Scientist: What does the starting design look like on its target, a CRM domain-containing protein from Thermofilaceae?

Target sequence: MRGGSRLRKLLRLPQGFITARTTSQTMSSSVFQRKDVPVVNVGKKGLDEGVIEEINNILESRGIVKVKLLKNFRETYGLSPEEVAVIISQRLGAEILGVRGFVIAFRKRRAA

Starting nanobody sequence: QVQLVESGGGLVQPGGSLRLSCAASGSPIRHYTLGWYRQAPGEQRESVASMDPFGGTKYADSVKGRFTISRDNAKNTVALQMNSLKPEDTAVYYCHASRVRSLTRFNYWGQGTQVTVSS

Backbone model:
């Protein structure tokens, strides 16, 4: 409940170009237990074009993805998982389902 | 925690160029999403350009191809190169930095610099 909903509320702040609305409740917590959700590992190269494209391709084909921030990513960049979640959401228009540890779950944003 | 000071505004003729610069102090900017906003009289403040910590950029449709945002983490600066300026680009331009920490978004604004595009 807290991680996903709180991050989505942060995206709703009046920041001009940051205007994302997400609907995440207790269901987002269960996504981290599912073994059928694809996982993209993010290492030292960070959020390069290839990693972003891989995440986007999975979102388009499967509708859901987990992003795991590896130890070398965390040591290299020093960003919190919440900060990275917001950055990825803004780049791809993806809905943040939640954060657990250093794993972030995203869902494809539904059409209006 | 971060203080932002813009410079480089002024009067320029249509078709001209200006380069805005924003000096940051108090914290390194490498972890911040940086941006430029503008506000014309009687209008709401609008996003012009932004760059996240990994270099991803976004631009307002009205400035794409004409404006370029850049950052220099070593000098702790962010810039906006504005080419092919039009009268509708006339506004006060604000440097902006934001960061999410502990599920809270922190926003920092400069005082603004006037850009006037007129014959």
């Amino acid at each position: 409940m807290r991680g996903g909903s709180r991050l989505r509320k942060l995206l709703r702040l009046p920041q001009g170009f940051i205007t994302a609305r997400t609907t995440s409740q207790t269901m987002s917590s269960s996504v981290f237990q599912r073994k059928d959700v694809p996982v993209v590992n993010v290492g030292k190269k960070g959020l390069d074009e290839g990693v972003i494209e891989e995440i986007n391709n999975i979102l388009e084909s499967r509708g859901i993805v987990k992003v795991k921030l590896l130890k070398n990513f965390r040591e290299t960049y020093g960003l919190s998982p919440e900060e990275v979640a917001v950055i990825i959401s803004q780049r791809l228009g993806a809905e943040i389902l939640g954060v657990r540890g250093f794993v972030i779950a995203f869902r494809k944003r539904r059409a209006a | 925690q971060v203080q932002l000071v813009e410079s480089g505004g002024g009067l320029v003729q249509p078709g001209g160029s200006l380069r805005l610069s924003c000096a940051a102090s108090g914290s390194p900017i490498r972890h911040y999403t940086l941006g430029w906003y503008r506000q014309a009289p009687g209008e709401q403040r609008e996003s012009v350009a932004s760059m996240d910590p990994f270099g991803g950029t976004k631009y307002a449709d009205s400035v794409k191809g004409r404006f370029t945002i850049s950052r220099d983490n070593a000098k702790n600066t962010v810039a906006l190169q504005m080419n092919s300026l039009k009268p509708e680009d006339t506004a006060v331009y604000y440097c902006h930095a934001s960061r999410v920490r502990s599920l809270t978004r922190f926003n920092y604004w400069g005082q603004g610099t006037q850009v006037t595009v007129s014959s």

Colleague: The structures and binding effects we discuss are all computed, so none is an experimental finding. Numbering runs sequentially along each chain, without an antibody scheme.

In the binder's CDR2 loop, Phe54 nestles among target Gly46, Leu47, Phe73, Tyr77, Leu79 and Ile87, with binder Pro53 alongside. Binder Asp52 forms a salt bridge with target Arg91, while binder His31 and Lys58 hydrogen-bond to the target backbone at Tyr77 and Gln90, respectively. In CDR3, Arg99 pairs with target Glu83, Val100 rests against that same glutamate, and Leu103 and Arg105 reach toward the target's N-terminal stretch.

Scientist: What does F54Y do in CDR2?

Colleague: It is predicted to diminish binding greatly. The phenylalanine occupies a largely hydrophobic pocket, and with tyrosine the binder cannot be placed reliably. Plausibly the pocket has no room or hydrogen-bond partner for the added hydroxyl.

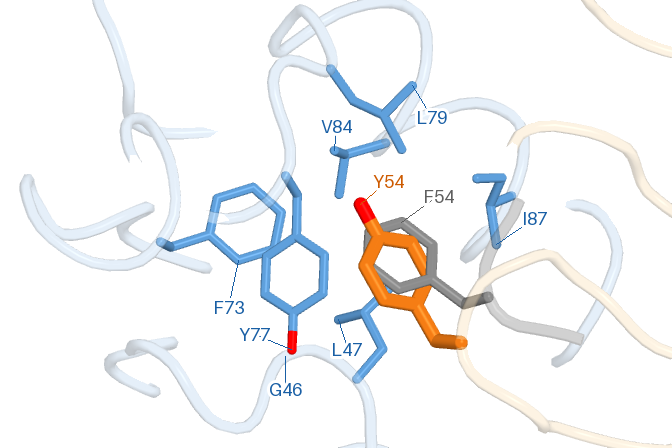
F54Y among target Leu47, Phe73, Tyr77, Leu79 and Ile87, with the old side chain gray, the new one orange and target residues blue. Each close-up shows one of several predicted models, with close polar atoms joined by dashes; the description keeps to bonds found in a majority of the models.

Scientist: And G56D, in the same loop?

Colleague: That design is predicted to bind worse. Glycine only grazes target Arg91, whereas aspartate lies against it, though without a salt bridge. Binder His31 picks up target Gly78, but binder Asp52 loses target Ile87 and binder Lys58 loses its hydrogen bond. A side chain here may unsettle its neighbours.

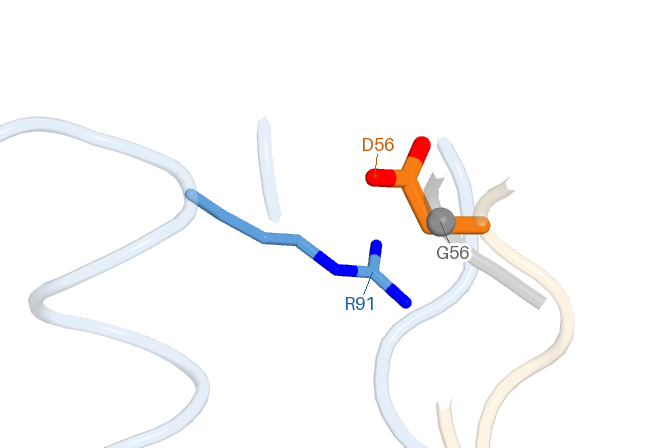
G56D beside target Arg91.

Scientist: What about G56W, H96R, V100L and L103I together?

Colleague: They bring a large predicted loss. Binder Val100 and Leu103 originally touch target Glu83 and Glu82, while Gly56 and His96 make little or no contact. The new design has no dependable placement, and no single mutation can be blamed.

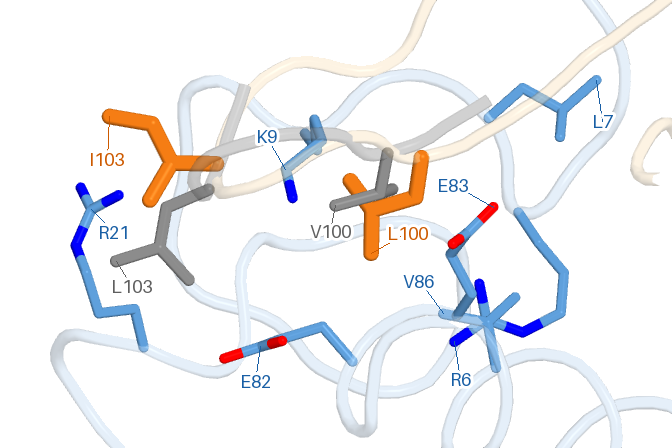
V100L and L103I near target Arg6, Glu82, Glu83 and Val86.

Scientist: How does G56P fare alone?

Colleague: It is expected to be a far weaker binder. Glycine's light touch on target Arg91 gives way to an uncertain binding position. Since aspartate also hurts here, the loop probably needs glycine's small size or backbone freedom, which proline sharply restricts.

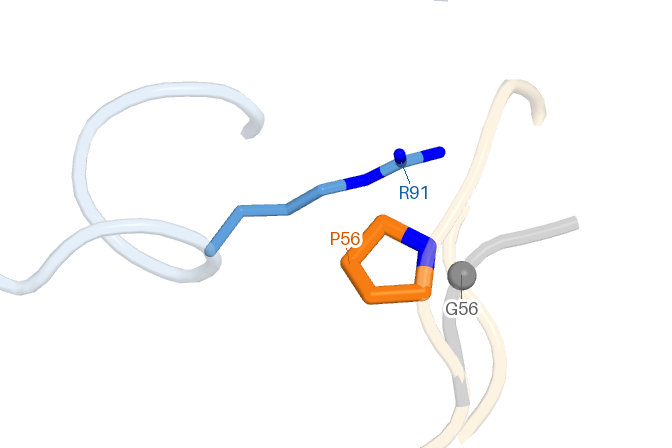
G56P laid onto the earlier design's pose, near target Arg91.

Scientist: What happens with T104M in CDR3?

Colleague: Predicted binding is about the same. Threonine scarcely reaches target Leu10, and methionine finds no lasting partner as the binder shifts, so little seems to be gained or lost.

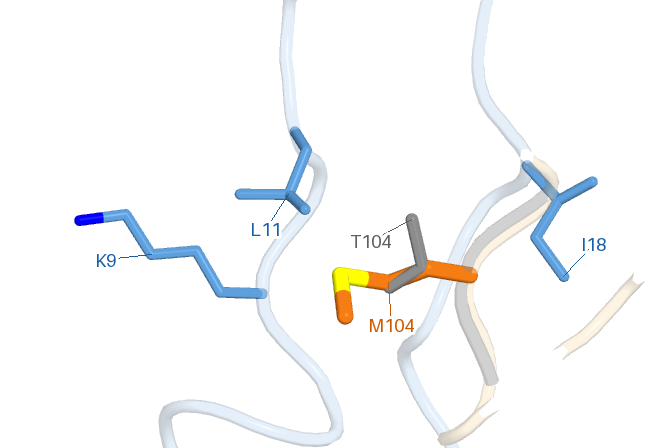
T104M near target Lys9, Leu11 and Ile18, with the old binder laid onto the new pose.

Scientist: And next door, L103Y?

Colleague: No real change in binding is predicted. Leucine touches target Arg6, Leu10 and Glu82. In a shifted pose, tyrosine keeps Glu82 and exchanges the others for target Phe17, apparently an even trade.

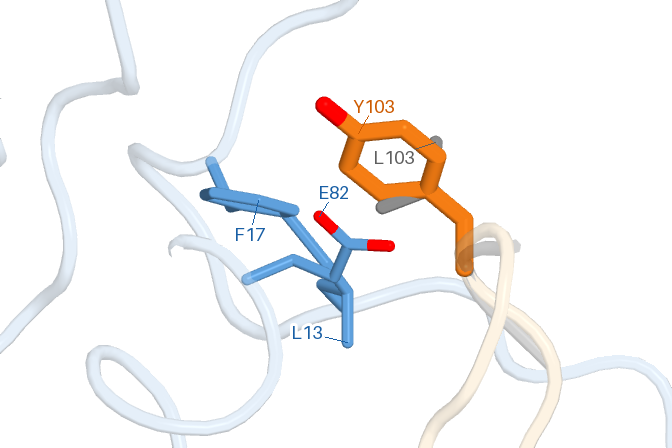
L103Y near target Leu13, Phe17 and Glu82, with the old binder laid onto the new pose.

Scientist: What does N107D do?

Colleague: It leaves predicted binding roughly level. Asparagine skims target Gln15, and after the binder moves, aspartate merely skims target Leu7, Arg8 and Leu10. The new charge finds no firm partner.

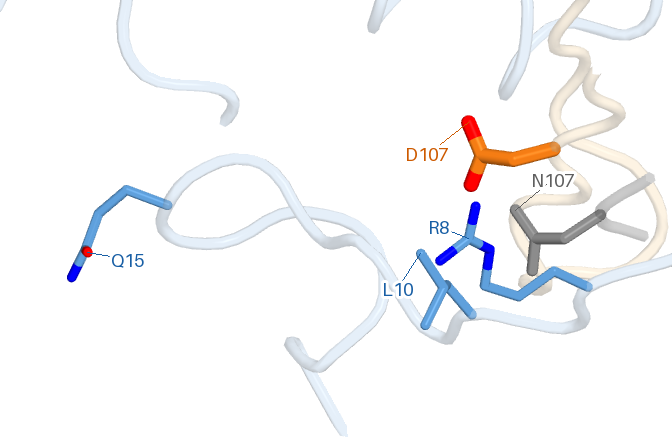
N107D near target Arg8, Leu10 and Gln15.

Scientist: Suppose CDR3 takes S102G, L103G, R105E and F106L.

Colleague: That design is expected to bind about as well. Gly103 replaces leucine's packing with a backbone hydrogen bond to target Glu82, which Gly102 also brushes. Binder position 105 lets go of target Gln15, binder Val100 leaves target Glu83, and position 106 stays unengaged. The lost contacts may be worth little, or the new bond may offset them. The starting sequence remains the working design.

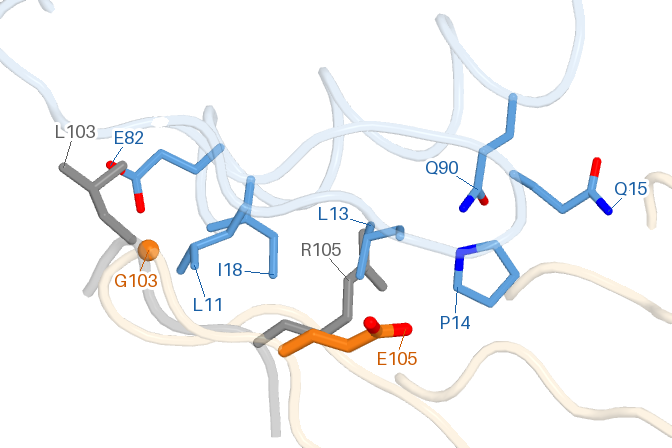
R105E and L103G near target Leu11, Gln15, Ile18 and Glu82.

Scientist: What of T33V, D52G, G55P and R101Y?

Colleague: The predicted loss is severe, and no reliable complex emerges. Glycine cannot supply Asp52's salt bridge to target Arg91 or its packing against target Ile87. The other replaced residues make little or no contact, though proline could distort CDR2. These possible causes cannot be separated.

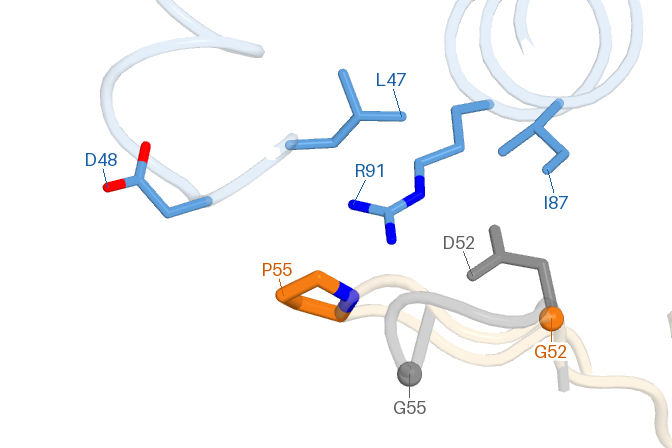
D52G and G55P laid onto the earlier design's pose, near target Leu47, Asp48, Ile87 and Arg91.

Scientist: And G55R by itself?

Colleague: It is predicted to boost binding, and it joins the working design. Arginine, like glycine before it, only brushes target Arg91, so the contacts do not explain the gain.

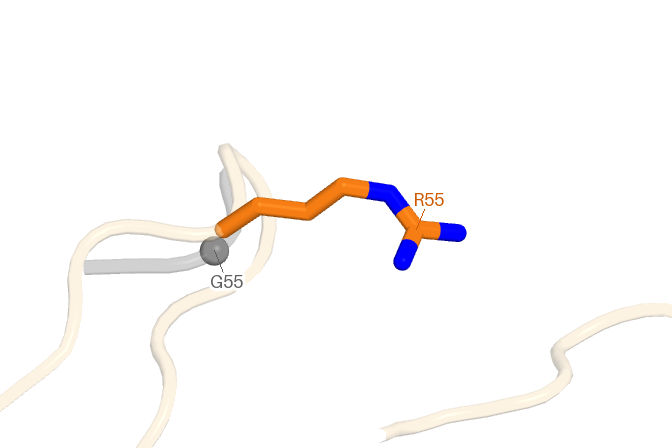
G55R, with no target residue close enough to be drawn.

Scientist: On that background, what do F54L, R99G, V100P and R101Y do?

Colleague: They are predicted to diminish binding sharply, leaving no trustworthy pose. The binder gives up both the aromatic ring in the hydrophobic pocket and the salt bridge to target Glu83. Either could matter, as could a proline in CDR3.

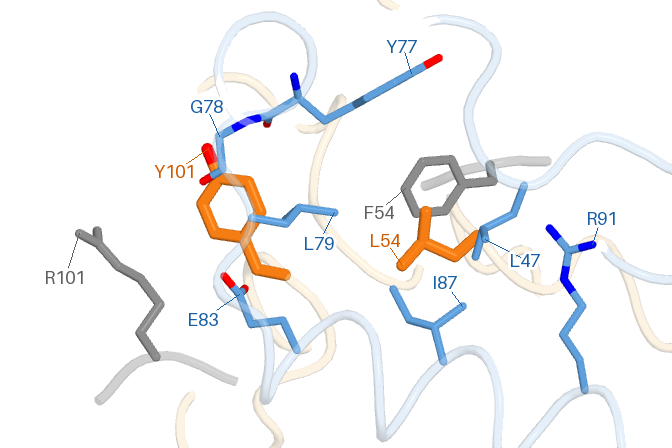
F54L and R101Y laid onto the earlier design's pose, near target Leu47, Tyr77, Leu79, Glu83 and Ile87.

Scientist: How about T104Q?

Colleague: Predicted binding hardly moves. Threonine lies at the fringe of target Arg6 and Leu10, and glutamine holds no consistent contact. The working design keeps threonine.

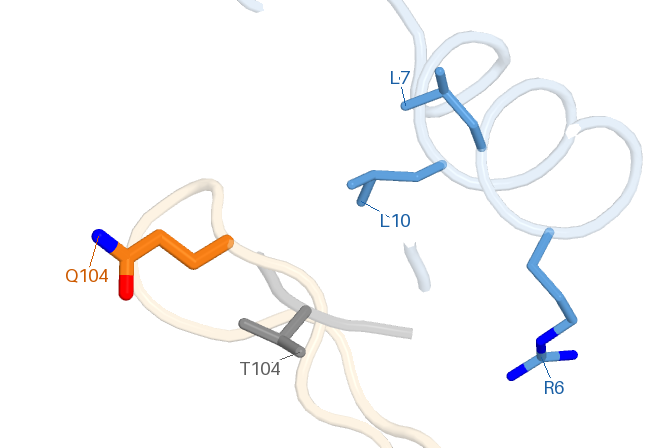
T104Q near target Arg6, Leu7 and Leu10.

Scientist: What comes of L103W?

Colleague: A predicted gain, which is carried forward. In the working design, leucine touches target Leu7 and Glu82. Tryptophan keeps Glu82 and reaches the target's strand residues Ile96 and Val99 as the binder resettles. Binder Val100 gains packing against target Glu82 and a backbone hydrogen bond to Glu83, although binder Arg99 stops packing against the latter. The broad indole ring probably covers hydrophobic surface that neither leucine nor tyrosine engages.

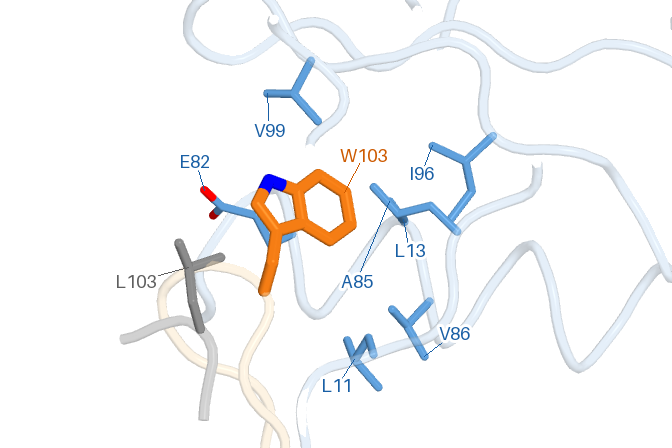
L103W near target Glu82, Ala85, Val86, Ile96 and Val99.

Scientist: And T104Y beside that tryptophan?

Colleague: Binding is expected to stay much the same, so the mutation is not kept. Threonine grazes target Arg8, Lys9 and Leu10, while tyrosine leans on target Arg12 in an altered pose. Contact with this N-terminal stretch seems to add little.

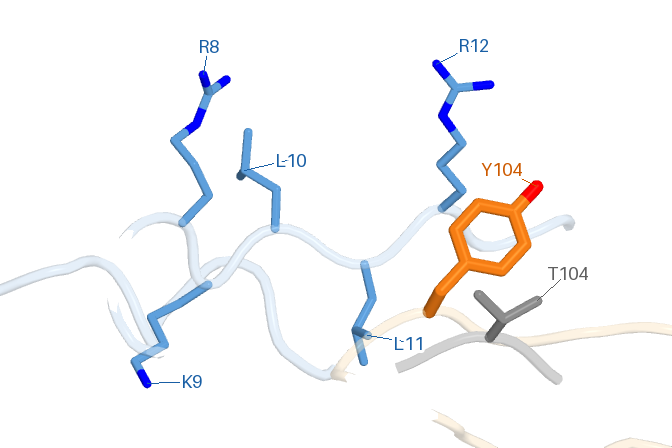
T104Y near target Arg8, Lys9, Leu10 and Arg12.

Scientist: What does W103G do?

Colleague: This design is predicted to bind worse. Tryptophan's contacts with target Glu82, Ile96 and Val99 vanish, leaving glycine faintly touching target Arg12. The binder moves, and its Val100 loses hold of target Glu83. That supports the idea that the ring anchors CDR3, and Trp103 stays.

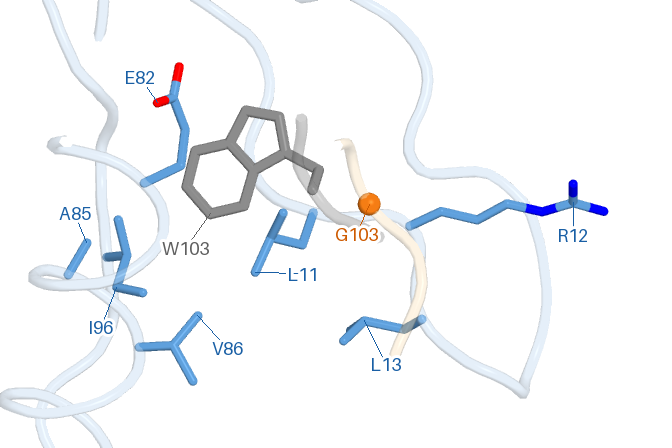
W103G near target Arg12, Glu82, Val86 and Ile96.

Scientist: What about S98A, S102G, R105W and F106V?

Colleague: The result is expected to be a stronger binder and becomes the working design. Arg105 has been resting on target Leu11, whereas Trp105 lies against target Ile18, Val86 and Gln90. In the adjusted pose, binder Trp103 also reaches Val86, while binder Val100 loses its packing with target Glu82 and its hydrogen bond to Glu83. The other new residues have no stable contacts. Burial of the new ring is a plausible cause, but the accompanying mutations may help by reshaping the loop.

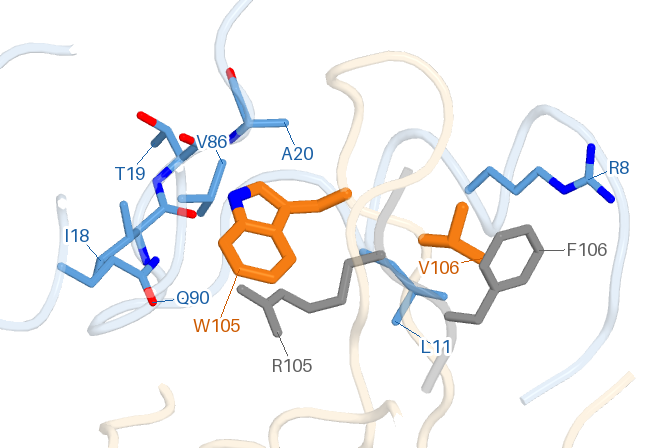
R105W and F106V near target Leu11, Ile18, Val86 and Gln90.

Scientist: How do P53N, F54Y, R55L and H96N fare?

Colleague: They give a large predicted loss. Tyr54 retains only target Leu79 and Ile87 from phenylalanine's pocket, and Asn53 trades proline's contacts with those residues for target Tyr77. Leu55 meets target Ile87, and Asn96 stays out of contact. The shifted binder gains contacts through Trp105, but its His31 loses its grip and its Lys58 approaches the like-charged target Arg91. Poorer pocket filling fits the result for F54Y alone, though the other mutations may contribute.

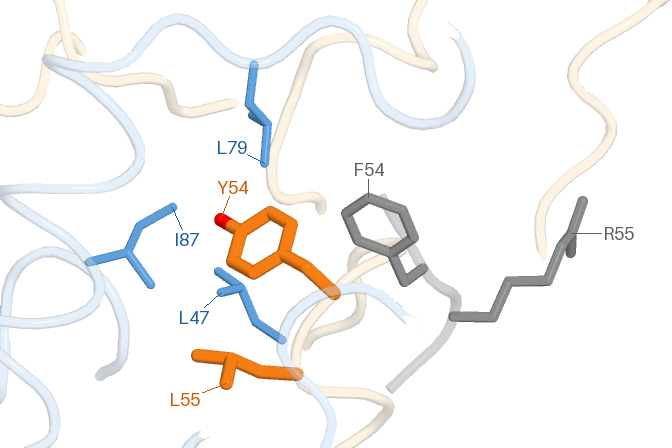
F54Y and R55L near target Leu47, Leu79 and Ile87, with the old binder laid onto the new pose.

Scientist: And D52Q, R55F, G56P and V100T?

Colleague: That design is predicted to bind far worse. Gln52 offers target Arg91 a hydrogen bond in place of the salt bridge. With the binder repositioned, Phe55 spreads over target Leu47, Ile52, Ile87, Ile88 and Arg91, Pro56 meets target Asp48, and Thr100 keeps target Val86 but loses Glu83. The extra packing apparently cannot make up for the lost charge pair or for a proline that is damaging even alone.

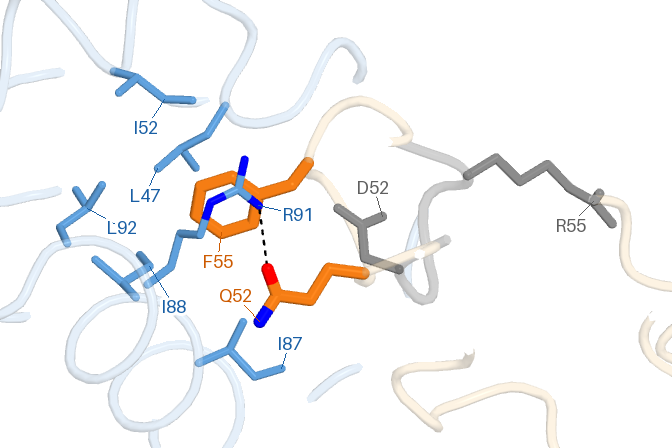
R55F and D52Q near target Leu47, Ile52, Ile87, Ile88 and Arg91, with the old binder laid onto the new pose.

Scientist: What happens with D52E, P53L, R99N and G102R?

Colleague: Together they are predicted to diminish binding greatly. Glu52 keeps the negative charge but loses the bridge to target Arg91, and Asn99 cannot sustain the one to target Glu83. Leu53 only skims target Leu79 and Ile87, where proline sits snugly. As the pose changes, binder Phe54 loses target Ile87 and binder Arg55 crowds the positive target Arg91. A new backbone hydrogen bond from Arg102 to target Glu82 seems too little compensation.

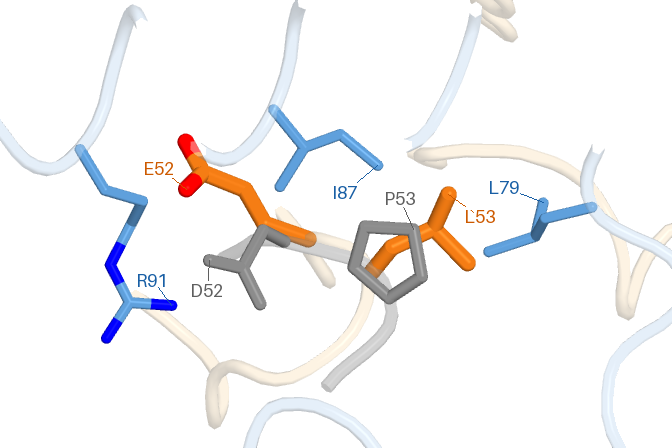
P53L and D52E near target Leu79, Ile87 and Arg91.

Scientist: Which design comes out best overall?

Colleague: The working design carrying G55R, S98A, S102G, L103W, R105W and F106V. It is predicted to bind far better than the start, and its interface is modelled with confidence.

Final sequence: QVQLVESGGGLVQPGGSLRLSCAASGSPIRHYTLGWYRQAPGEQRESVASMDPFRGTKYADSVKGRFTISRDNAKNTVALQMNSLKPEDTAVYYCHAARVRGWTWVNYWGQGTQVTVSS

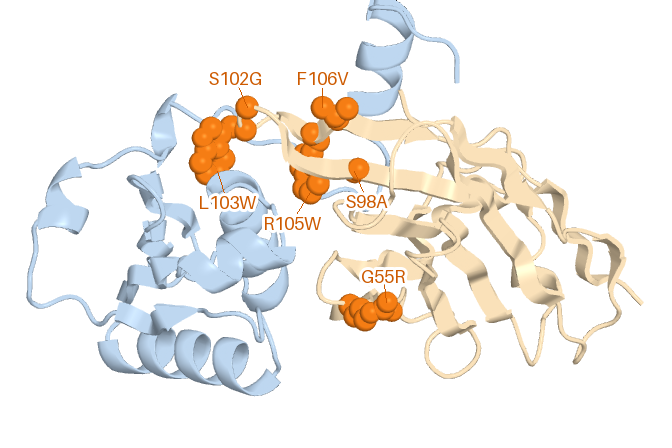
The whole final complex, with the target pale blue, the binder pale orange and the side chains that differ from the start as orange spheres.

Scientist: So what does this target want from a binder?

Colleague: In the binder's CDR2, the predictions favor phenylalanine at 54 to fill the hydrophobic pocket, proline at 53 beside it and glycine at 56. Arginine at 55 helps for reasons the contacts leave open. The favored designs also keep salt bridges from binder Asp52 to target Arg91 and from binder Arg99 to target Glu83, although neither residue is changed in isolation. Binder His31 and Lys58 supply hydrogen bonds to the target backbone.

In CDR3, the predictions favor large aromatic side chains around target Val86: tryptophan at 103, reaching target Ile96 and Val99, and, less certainly, tryptophan at 105, reaching target Ile18 and Gln90. The mutations at binder positions 104 and 107 make little difference. The changes to avoid are tyrosine at 54, aspartate or proline at 56, and combinations that break the salt bridges, even when they add packing elsewhere.